# Editing a nanobody against the cyclophilin-like protein TM1367

The target, a cyclophilin TM1367-like domain-containing protein from Spirochaeta thermophila: MKVRLVIDEEVFEAELFDTPLGRAIAALLPVEGRGAFWGSEIYFPIALRRSLERPQELVQPGDLAYWPGGPSFCIFWGPTPISGPGEIRPASEVEVFGRITSDLAGFDRVKRPVVRVERVE

The starting nanobody: QVQLVESGGGLVQAGDSLRLACAASGITFSRVIMGWFRQAPGKEREYIARISMGGSYAYYADSVKGRYTISRDNAKNTAYLQMNSLKPEDTANYYCAAKKVTHPYEDLYDFDYWGQGTQVTVSS

Computed backbone of the complex, before any changes:
Amino acid sequence: MKVRLVIDEEVFEAELFDTPLGRAIAALLPVEGRGAFWGSEIYFPIALRRSLERPQELVQPGDLAYWPGGPSFCIFWGPTPISGPGEIRPASEVEVFGRITSDLAGFDRVKRPVVRVERVE
Amino acid sequence: QVQLVESGGGLVQAGDSLRLACAASGITFSRVIMGWFRQAPGKEREYIARISMGGSYAYYADSVKGRYTISRDNAKNTAYLQMNSLKPEDTANYYCAAKKVTHPYEDLYDFDYWGQGTQVTVSS
Repeated sequence: MKVRLVIDEEVFEAELFDTPLGRAIAALLPVEGRGAFWGSEIYFPIALRRSLERPQELVQPGDLAYWPGGPSFCIFWGPTPISGPGEIRPASEVEVFGRITSDLAGFDRVKRPVVRVERVE
Repeated sequence: QVQLVESGGGLVQAGDSLRLACAASGITFSRVIMGWFRQAPGKEREYIARISMGGSYAYYADSVKGRYTISRDNAKNTAYLQMNSLKPEDTANYYCAAKKVTHPYEDLYDFDYWGQGTQVTVSS
């Protein structure tokens, strides 16, 4: 499923995976929230309570992930404060449910962690 | 016992460069975030830089951005602060600090361990 992320004044194209989690997130769209930065990550609250089926300790640039502790919608584009060399390490285990498919350079211009996520028909 | 020992301070002229080092012991260095703070006489302590555990992400306060570079060498248990284009207003006692992250997304402004500081004086 193709989605659009509007973050501050920047627009990103992304795709949600066809997984149980990806479909659960898709069913909630549109979502919006004011999040927080944590290194090269923005996370914001989402009204979804699920156990992780495929937990991960590491992610890739552009990954969209779910953190059950918030619960949070997490958007990664680079290292976090706890990342080791050459890795992106979430604050705790997450499950990846999507990925940004457009250029990540727009994150350099994002100043406010205000996020809206919507379907692209 | 965790110890952080700063070195490399001194008296320099405006426009000069200086490199501070922070040697850490009694801690698993690769598992802490390192930061640098400074305090000028009569002022509150200023948070000026932070570097991720792996060294790949750095934050800088606006007052030093573009002039200062934080780095770390985890093999030597040492963090560094390269200070370029120094100004008289950079005169301060400089402290390194270390933080263990024990909770997801915890605040990164409150550090657990502190050095005793090294004085940097920039004359005009």

The site combines strand residues, including the target's Glu41, Tyr43 and Trp67, with loops at Trp38–Ser40, Pro79–Pro85 and Ala91–Ser92. The nanobody meets it through its three binding loops, CDR1 to CDR3. Numbering is sequential along each chain, not an antibody scheme.

All structures and binding changes here are computed, with no measurement to confirm them. Each design edits the parent, meaning the best nanobody so far.

## 1. Ile33→Phe + Ser56→Thr

Ile33 in CDR1 rests on the target's Pro81, and Ser56 in CDR2 on its Pro79. Predicted affinity falls sharply, and no reliable pose emerges. Both replacements add bulk against proline rings, so either may crowd the interface.

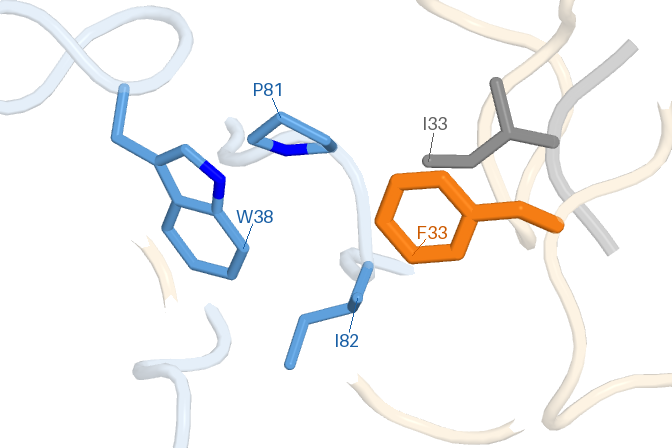
Ile33→Phe by the target's Trp38, Pro81 and Ile82, with the old side chain gray, the new one orange and target residues blue. Dashes in these pictures mark polar contacts in a single prediction; the text follows the consensus of the predictions, so the two can differ.

## 2. Tyr105→Lys + Glu106→Ile

In CDR3, Tyr105 nestles among the target's Trp38, Glu41, Tyr43, Trp67 and Ala91, hydrogen-bonding to Glu41. Glu106 only grazes Trp38. The pair is predicted to destabilize the complex severely, leaving the pose uncertain. Lysine could pair with Glu41, but probably cannot replace a ring among aromatic neighbors.

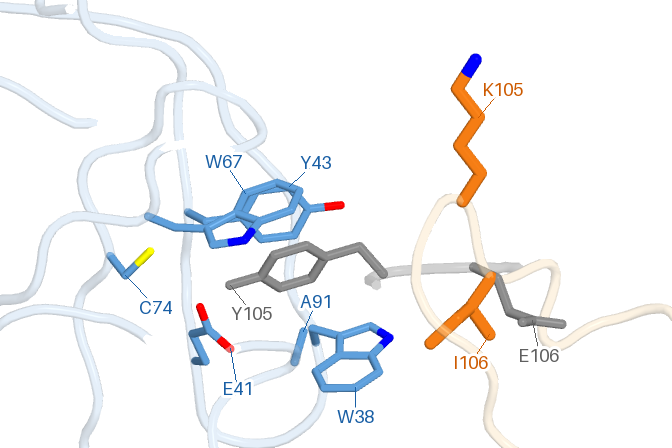
Tyr105→Lys + Glu106→Ile overlaid on the parent's pose, near target Trp38, Glu41, Tyr43 and Trp67.

## 3. Tyr105→Phe + Leu108→Glu

Tyr105 fills that aromatic pocket, while Leu108, also in CDR3, leans on the target's Pro81. Predicted affinity falls steeply, with no dependable placement. Phenylalanine lacks the hydroxyl to bond with Glu41, and glutamate brings charge to a nonpolar contact. Either could be responsible.

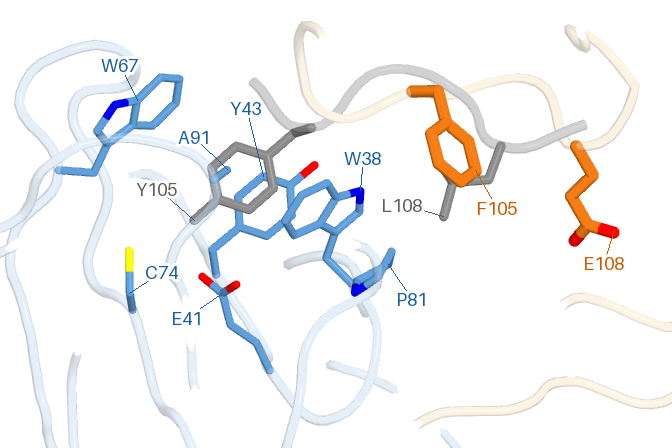
Tyr105→Phe + Leu108→Glu overlaid on the parent's pose, near target Trp38, Glu41 and Pro81.

## 4. Gly54→Tyr + Tyr57→Ile + Tyr105→Val + Glu106→Leu

In CDR2, Gly54 makes a backbone hydrogen bond with the target's Ser83, and Tyr57 covers its Gly39 and Pro79. Tyr105 and Glu106 adjoin its Trp38. Predicted affinity falls far, and the binding mode is unresolved. Valine likely underfills Tyr105's pocket, though any of these edits may contribute.

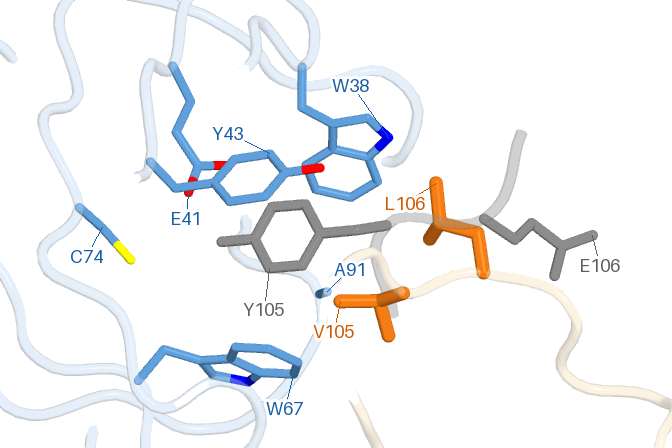
Tyr105→Val + Glu106→Leu near target Trp38, Glu41, Tyr43 and Trp67.

## 5. Glu106→Asp

This shortens a side chain that hardly reaches the target's Trp38, keeping its charge. The edit is predicted to destabilize the complex greatly, and no trustworthy pose appears. So faint a contact does not explain the loss.

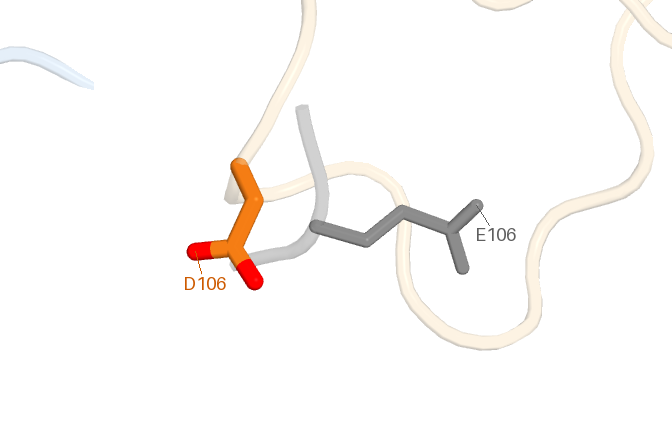
Glu106→Asp overlaid on the parent's pose, with no target residue close enough to draw.

## 6. Gly54→Asn + Val101→Asn

Gly54 bonds to the backbone of the target's Ser83, and Val101 in CDR3 touches its Ile82. Predicted affinity falls heavily, without a settled pose. A polar amide may suit Ile82 poorly, or position 54 may lack room.

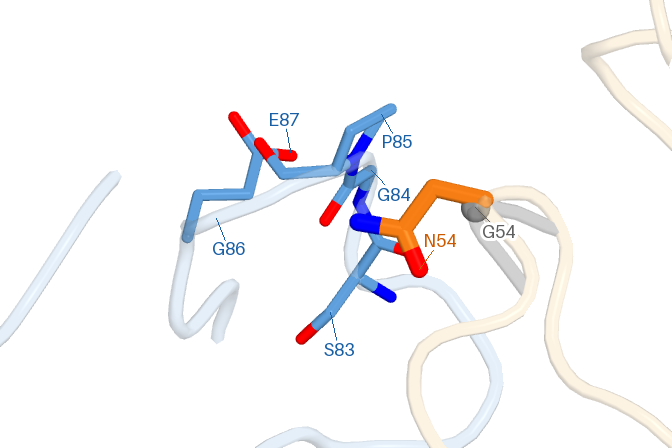
Gly54→Asn overlaid on the parent's pose, beside target Ser83, Gly84 and Pro85.

## 7. Ser52→Leu + Gly54→Val + Pro104→Ala + Glu106→Asn

In CDR2, Ser52 meets the target's Pro81 and Gly54 its Ser83. In CDR3, Pro104 lies against the target's Trp67, Ala91 and Ser92, and Glu106 skims Trp38. The set is predicted to destabilize the complex badly and cannot be placed with confidence. Crowding in CDR2 and losing proline's rigid ring are both plausible causes.

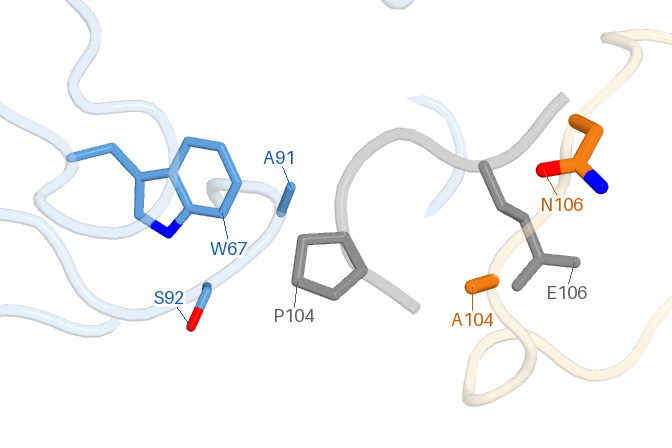
Pro104→Ala + Glu106→Asn overlaid on the parent's pose, near target Trp67, Ala91 and Ser92.

## 8. Ser52→Asn

Ser52 sits against the target's Pro81. Predicted affinity rises, and this design becomes the parent. Asn52 keeps that contact and adds a hydrogen bond to the backbone of the target's Thr80, although Tyr57 loses touch with Pro79. The longer amide probably reaches a backbone group that serine cannot.

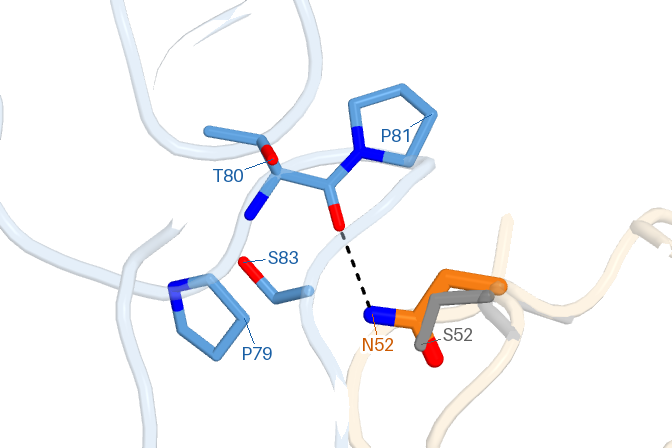
Ser52→Asn beside target Pro79, Thr80 and Pro81.

## 9. Asn52→Thr

Asn52 bonds to the target's Thr80 and touches Pro81. With threonine, predicted affinity falls sharply and the pose becomes doubtful. Threonine is likely too short for that bond, and its branch next to the backbone may crowd a spot that accommodates serine.

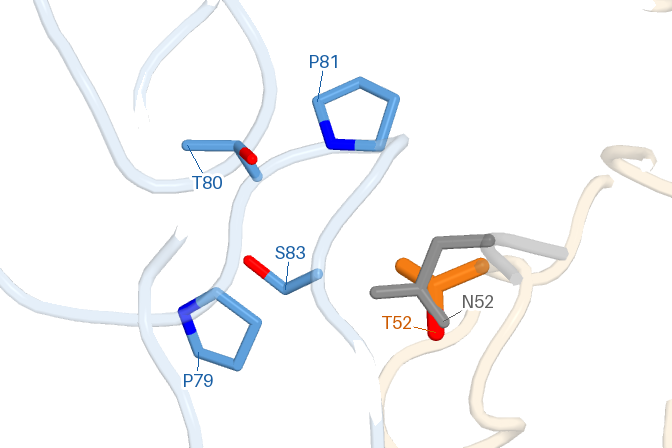
Asn52→Thr beside target Pro79, Thr80 and Pro81.

## 10. Glu106→Asp

The edit from design 5 returns, now alongside Asn52, with Glu106 still just brushing the target's Trp38. Predicted affinity is essentially unchanged, so the parent stays. Asp106 makes equally faint contact. The same edit can fare differently in different parents, for reasons the contacts do not reveal.

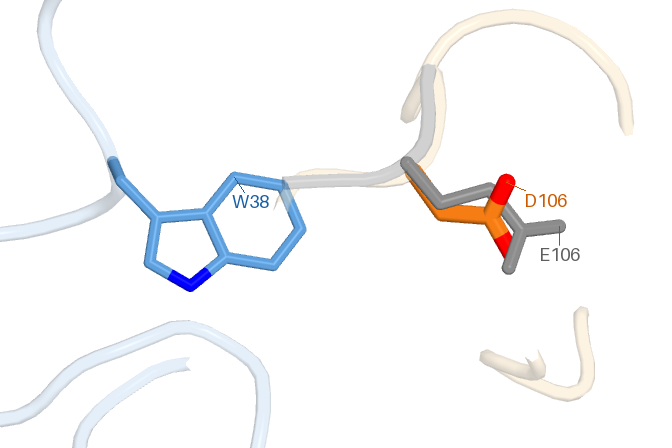
Glu106→Asp beside target Trp38.

## 11. Tyr105→Arg

Tyr105 bonds to the target's Glu41 amid Trp38, Tyr43 and Trp67. Arginine is predicted to destabilize the complex severely, with no credible pose. This lone edit suggests that a charge complementary to Glu41 cannot substitute for tyrosine's ring and hydroxyl.

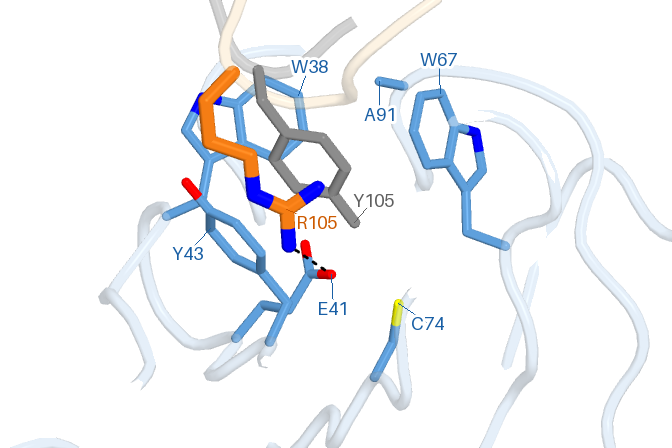
Tyr105→Arg among target Trp38, Glu41, Tyr43 and Trp67.

## 12. Ser30→Asn + Gly54→Ala + Tyr57→Glu + Tyr109→Glu

Gly54 bonds to the backbone of the target's Ser83, and Tyr57 touches its Gly39. Ser30 in CDR1 and Tyr109 in CDR3 have no lasting target contact. Together the edits are predicted to stabilize the complex, and all are carried forward.

Ala54 trades the hydrogen bond for packing against the target's Gly84 and Pro85, while Glu57 reaches both Gly39 and Pro79. The nanobody's Val101 and Leu108 gain contact with Trp38, and Asn30 and Glu109 remain off the interface. A methyl group may suit this loop better than the larger groups tried at 54, but no edit can take sole credit.

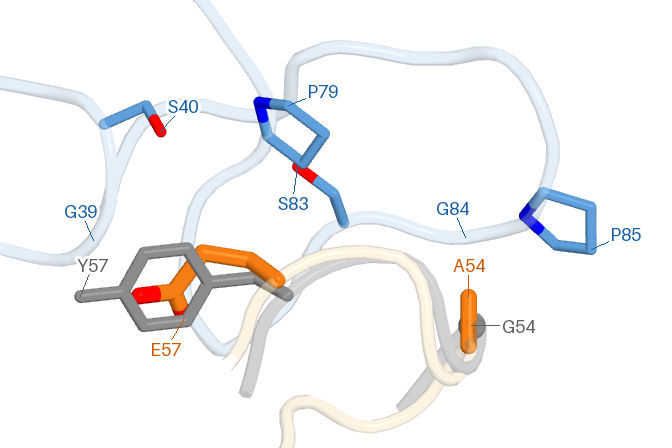
Tyr57→Glu + Gly54→Ala near target Gly39, Pro79, Gly84 and Pro85.

## 13. Asn52→Ile + Met53→Trp + Glu57→Ser + Leu108→Arg

Asn52 bonds to the target's Thr80, while Met53 in CDR2 makes a backbone hydrogen bond with Pro81 and touches Ile82. Glu57 meets the target's Gly39 and Pro79, and Leu108 its Trp38 and Pro81. Predicted affinity falls steeply, and no convincing pose remains. Losing the amide, adding bulk and charging a nonpolar contact could each hurt.

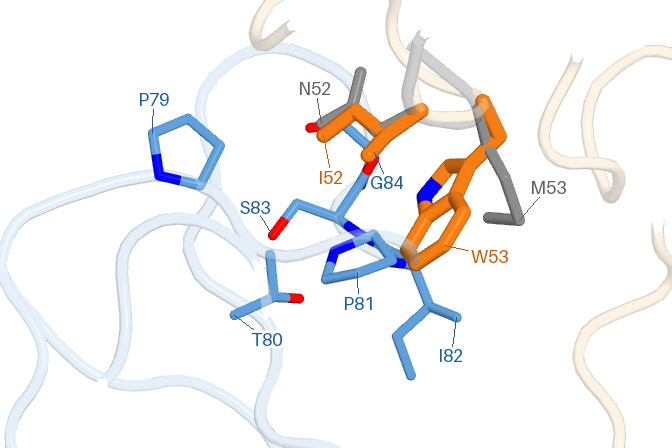
Met53→Trp + Asn52→Ile overlaid on the parent's pose, along target Pro79–Gly84.

## 14. Ile33→Gly + Pro104→Arg

Ile33 rests on the target's Pro81, and Pro104 on its Trp67, Ala91 and Ser92. The pair is predicted to destabilize the complex greatly, leaving its arrangement unclear. Glycine removes a packing side chain and arginine replaces a compact ring, so both contacts may suffer.

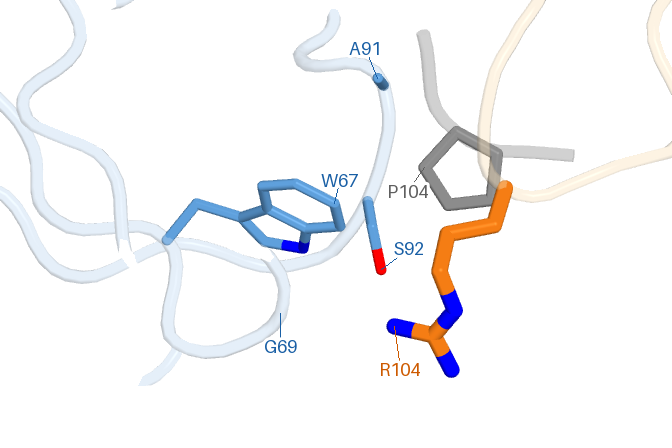
Pro104→Arg overlaid on the parent's pose, near target Trp67, Ala91 and Ser92.

## 15. Asn52→Phe + Pro104→Phe

Asn52 bonds to the target's Thr80, and Pro104 abuts its Trp67. Predicted affinity falls dramatically, with no reliable placement. Phenylalanine's side chain cannot make the Thr80 bond and may be too large at either position.

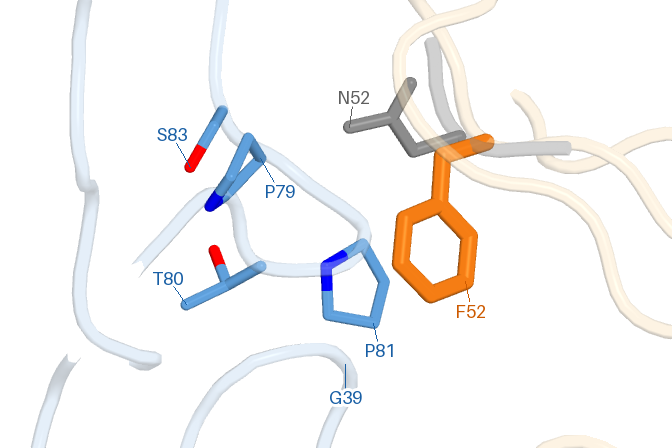
Asn52→Phe near target Gly39, Pro79, Thr80 and Pro81.

## 16. Leu108→Met

Leu108 bridges the target's Trp38 and Pro81. Predicted affinity falls, so leucine stays. Met108 touches both residues, but the nanobody's Met53 loses its backbone bond to Pro81, and Val101 parts from Trp38. Leucine's branched shape may brace the interface better than a flexible chain.

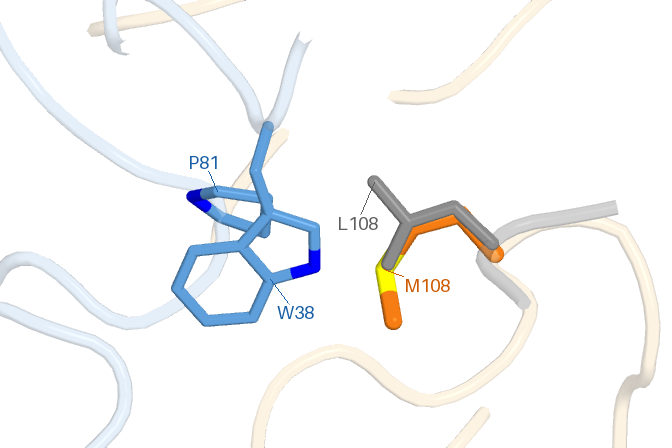
Leu108→Met beside target Trp38 and Pro81.

## 17. Met53→Ile + Glu106→Asp

Met53 bonds to the backbone of the target's Pro81 and touches Ile82, while Glu106 scarcely meets Trp38. Predicted affinity rises, and both edits are kept. Ile53 retains methionine's contacts and adds packing on the target's Ser83, and Asp106 forms a backbone hydrogen bond to Trp38. Isoleucine may fit the loop more snugly, but it is never tried alone, and the two edits may cooperate.

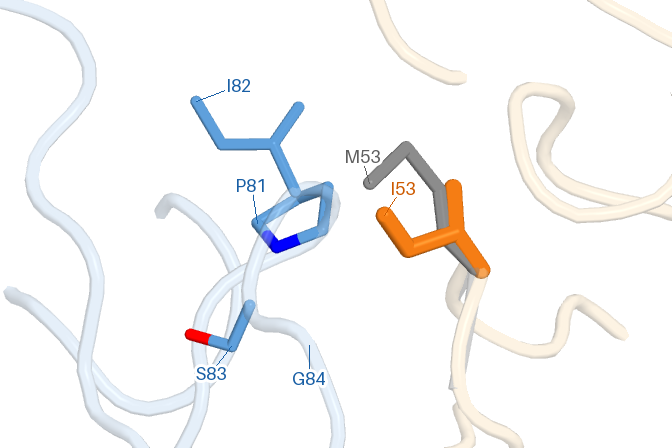
Met53→Ile beside target Pro81, Ile82, Ser83 and Gly84.

## The resulting nanobody

Design 17 is the best overall: QVQLVESGGGLVQAGDSLRLACAASGITFNRVIMGWFRQAPGKEREYIARINIAGSEAYYADSVKGRYTISRDNAKNTAYLQMNSLKPEDTANYYCAAKKVTHPYDDLEDFDYWGQGTQVTVSS

It carries Ser30→Asn + Ser52→Asn + Met53→Ile + Gly54→Ala + Tyr57→Glu + Glu106→Asp + Tyr109→Glu. Its predicted affinity is far above the starting nanobody's, and its interface is modelled with confidence.

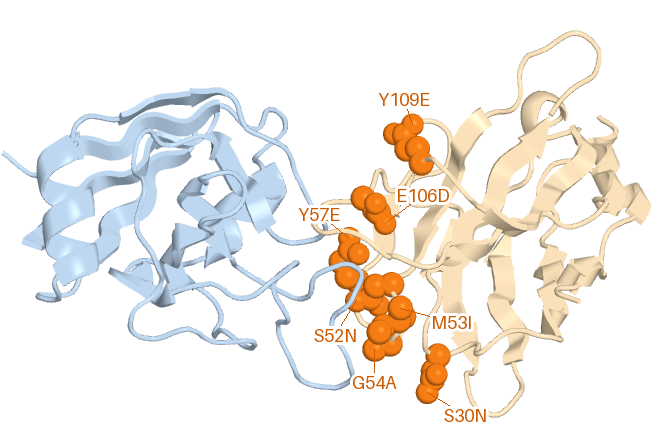
The final complex, with the target pale blue, the nanobody pale orange and side chains that differ from the start as orange spheres.

## What this target wants

At the target's aromatic pocket, the predictions favor Tyr105, offering a ring for packing and a hydroxyl for Glu41, with compact Pro104 beside it. Around the target's Trp38, Pro81 and Ile82, they favor branched nonpolar side chains: Ile33, Val101 and Leu108.

Along the target's Pro79–Pro85 loop, they favor backbone hydrogen bonds and close packing. Asn52 supplies an amide for Thr80, Ile53 bonds to Pro81 through its backbone, small Ala54 meets Gly84 and Pro85, and Ser56 and Glu57 cover Pro79. Asp106 bonds to Trp38, though its value depends on the surrounding sequence.

Single edits argue against threonine at 52, arginine at 105 and methionine at 108. Combined edits suggest, less firmly, avoiding bulky groups at 52–54, charge at 108, and replacements for Ile33, Val101, Pro104 or Tyr105.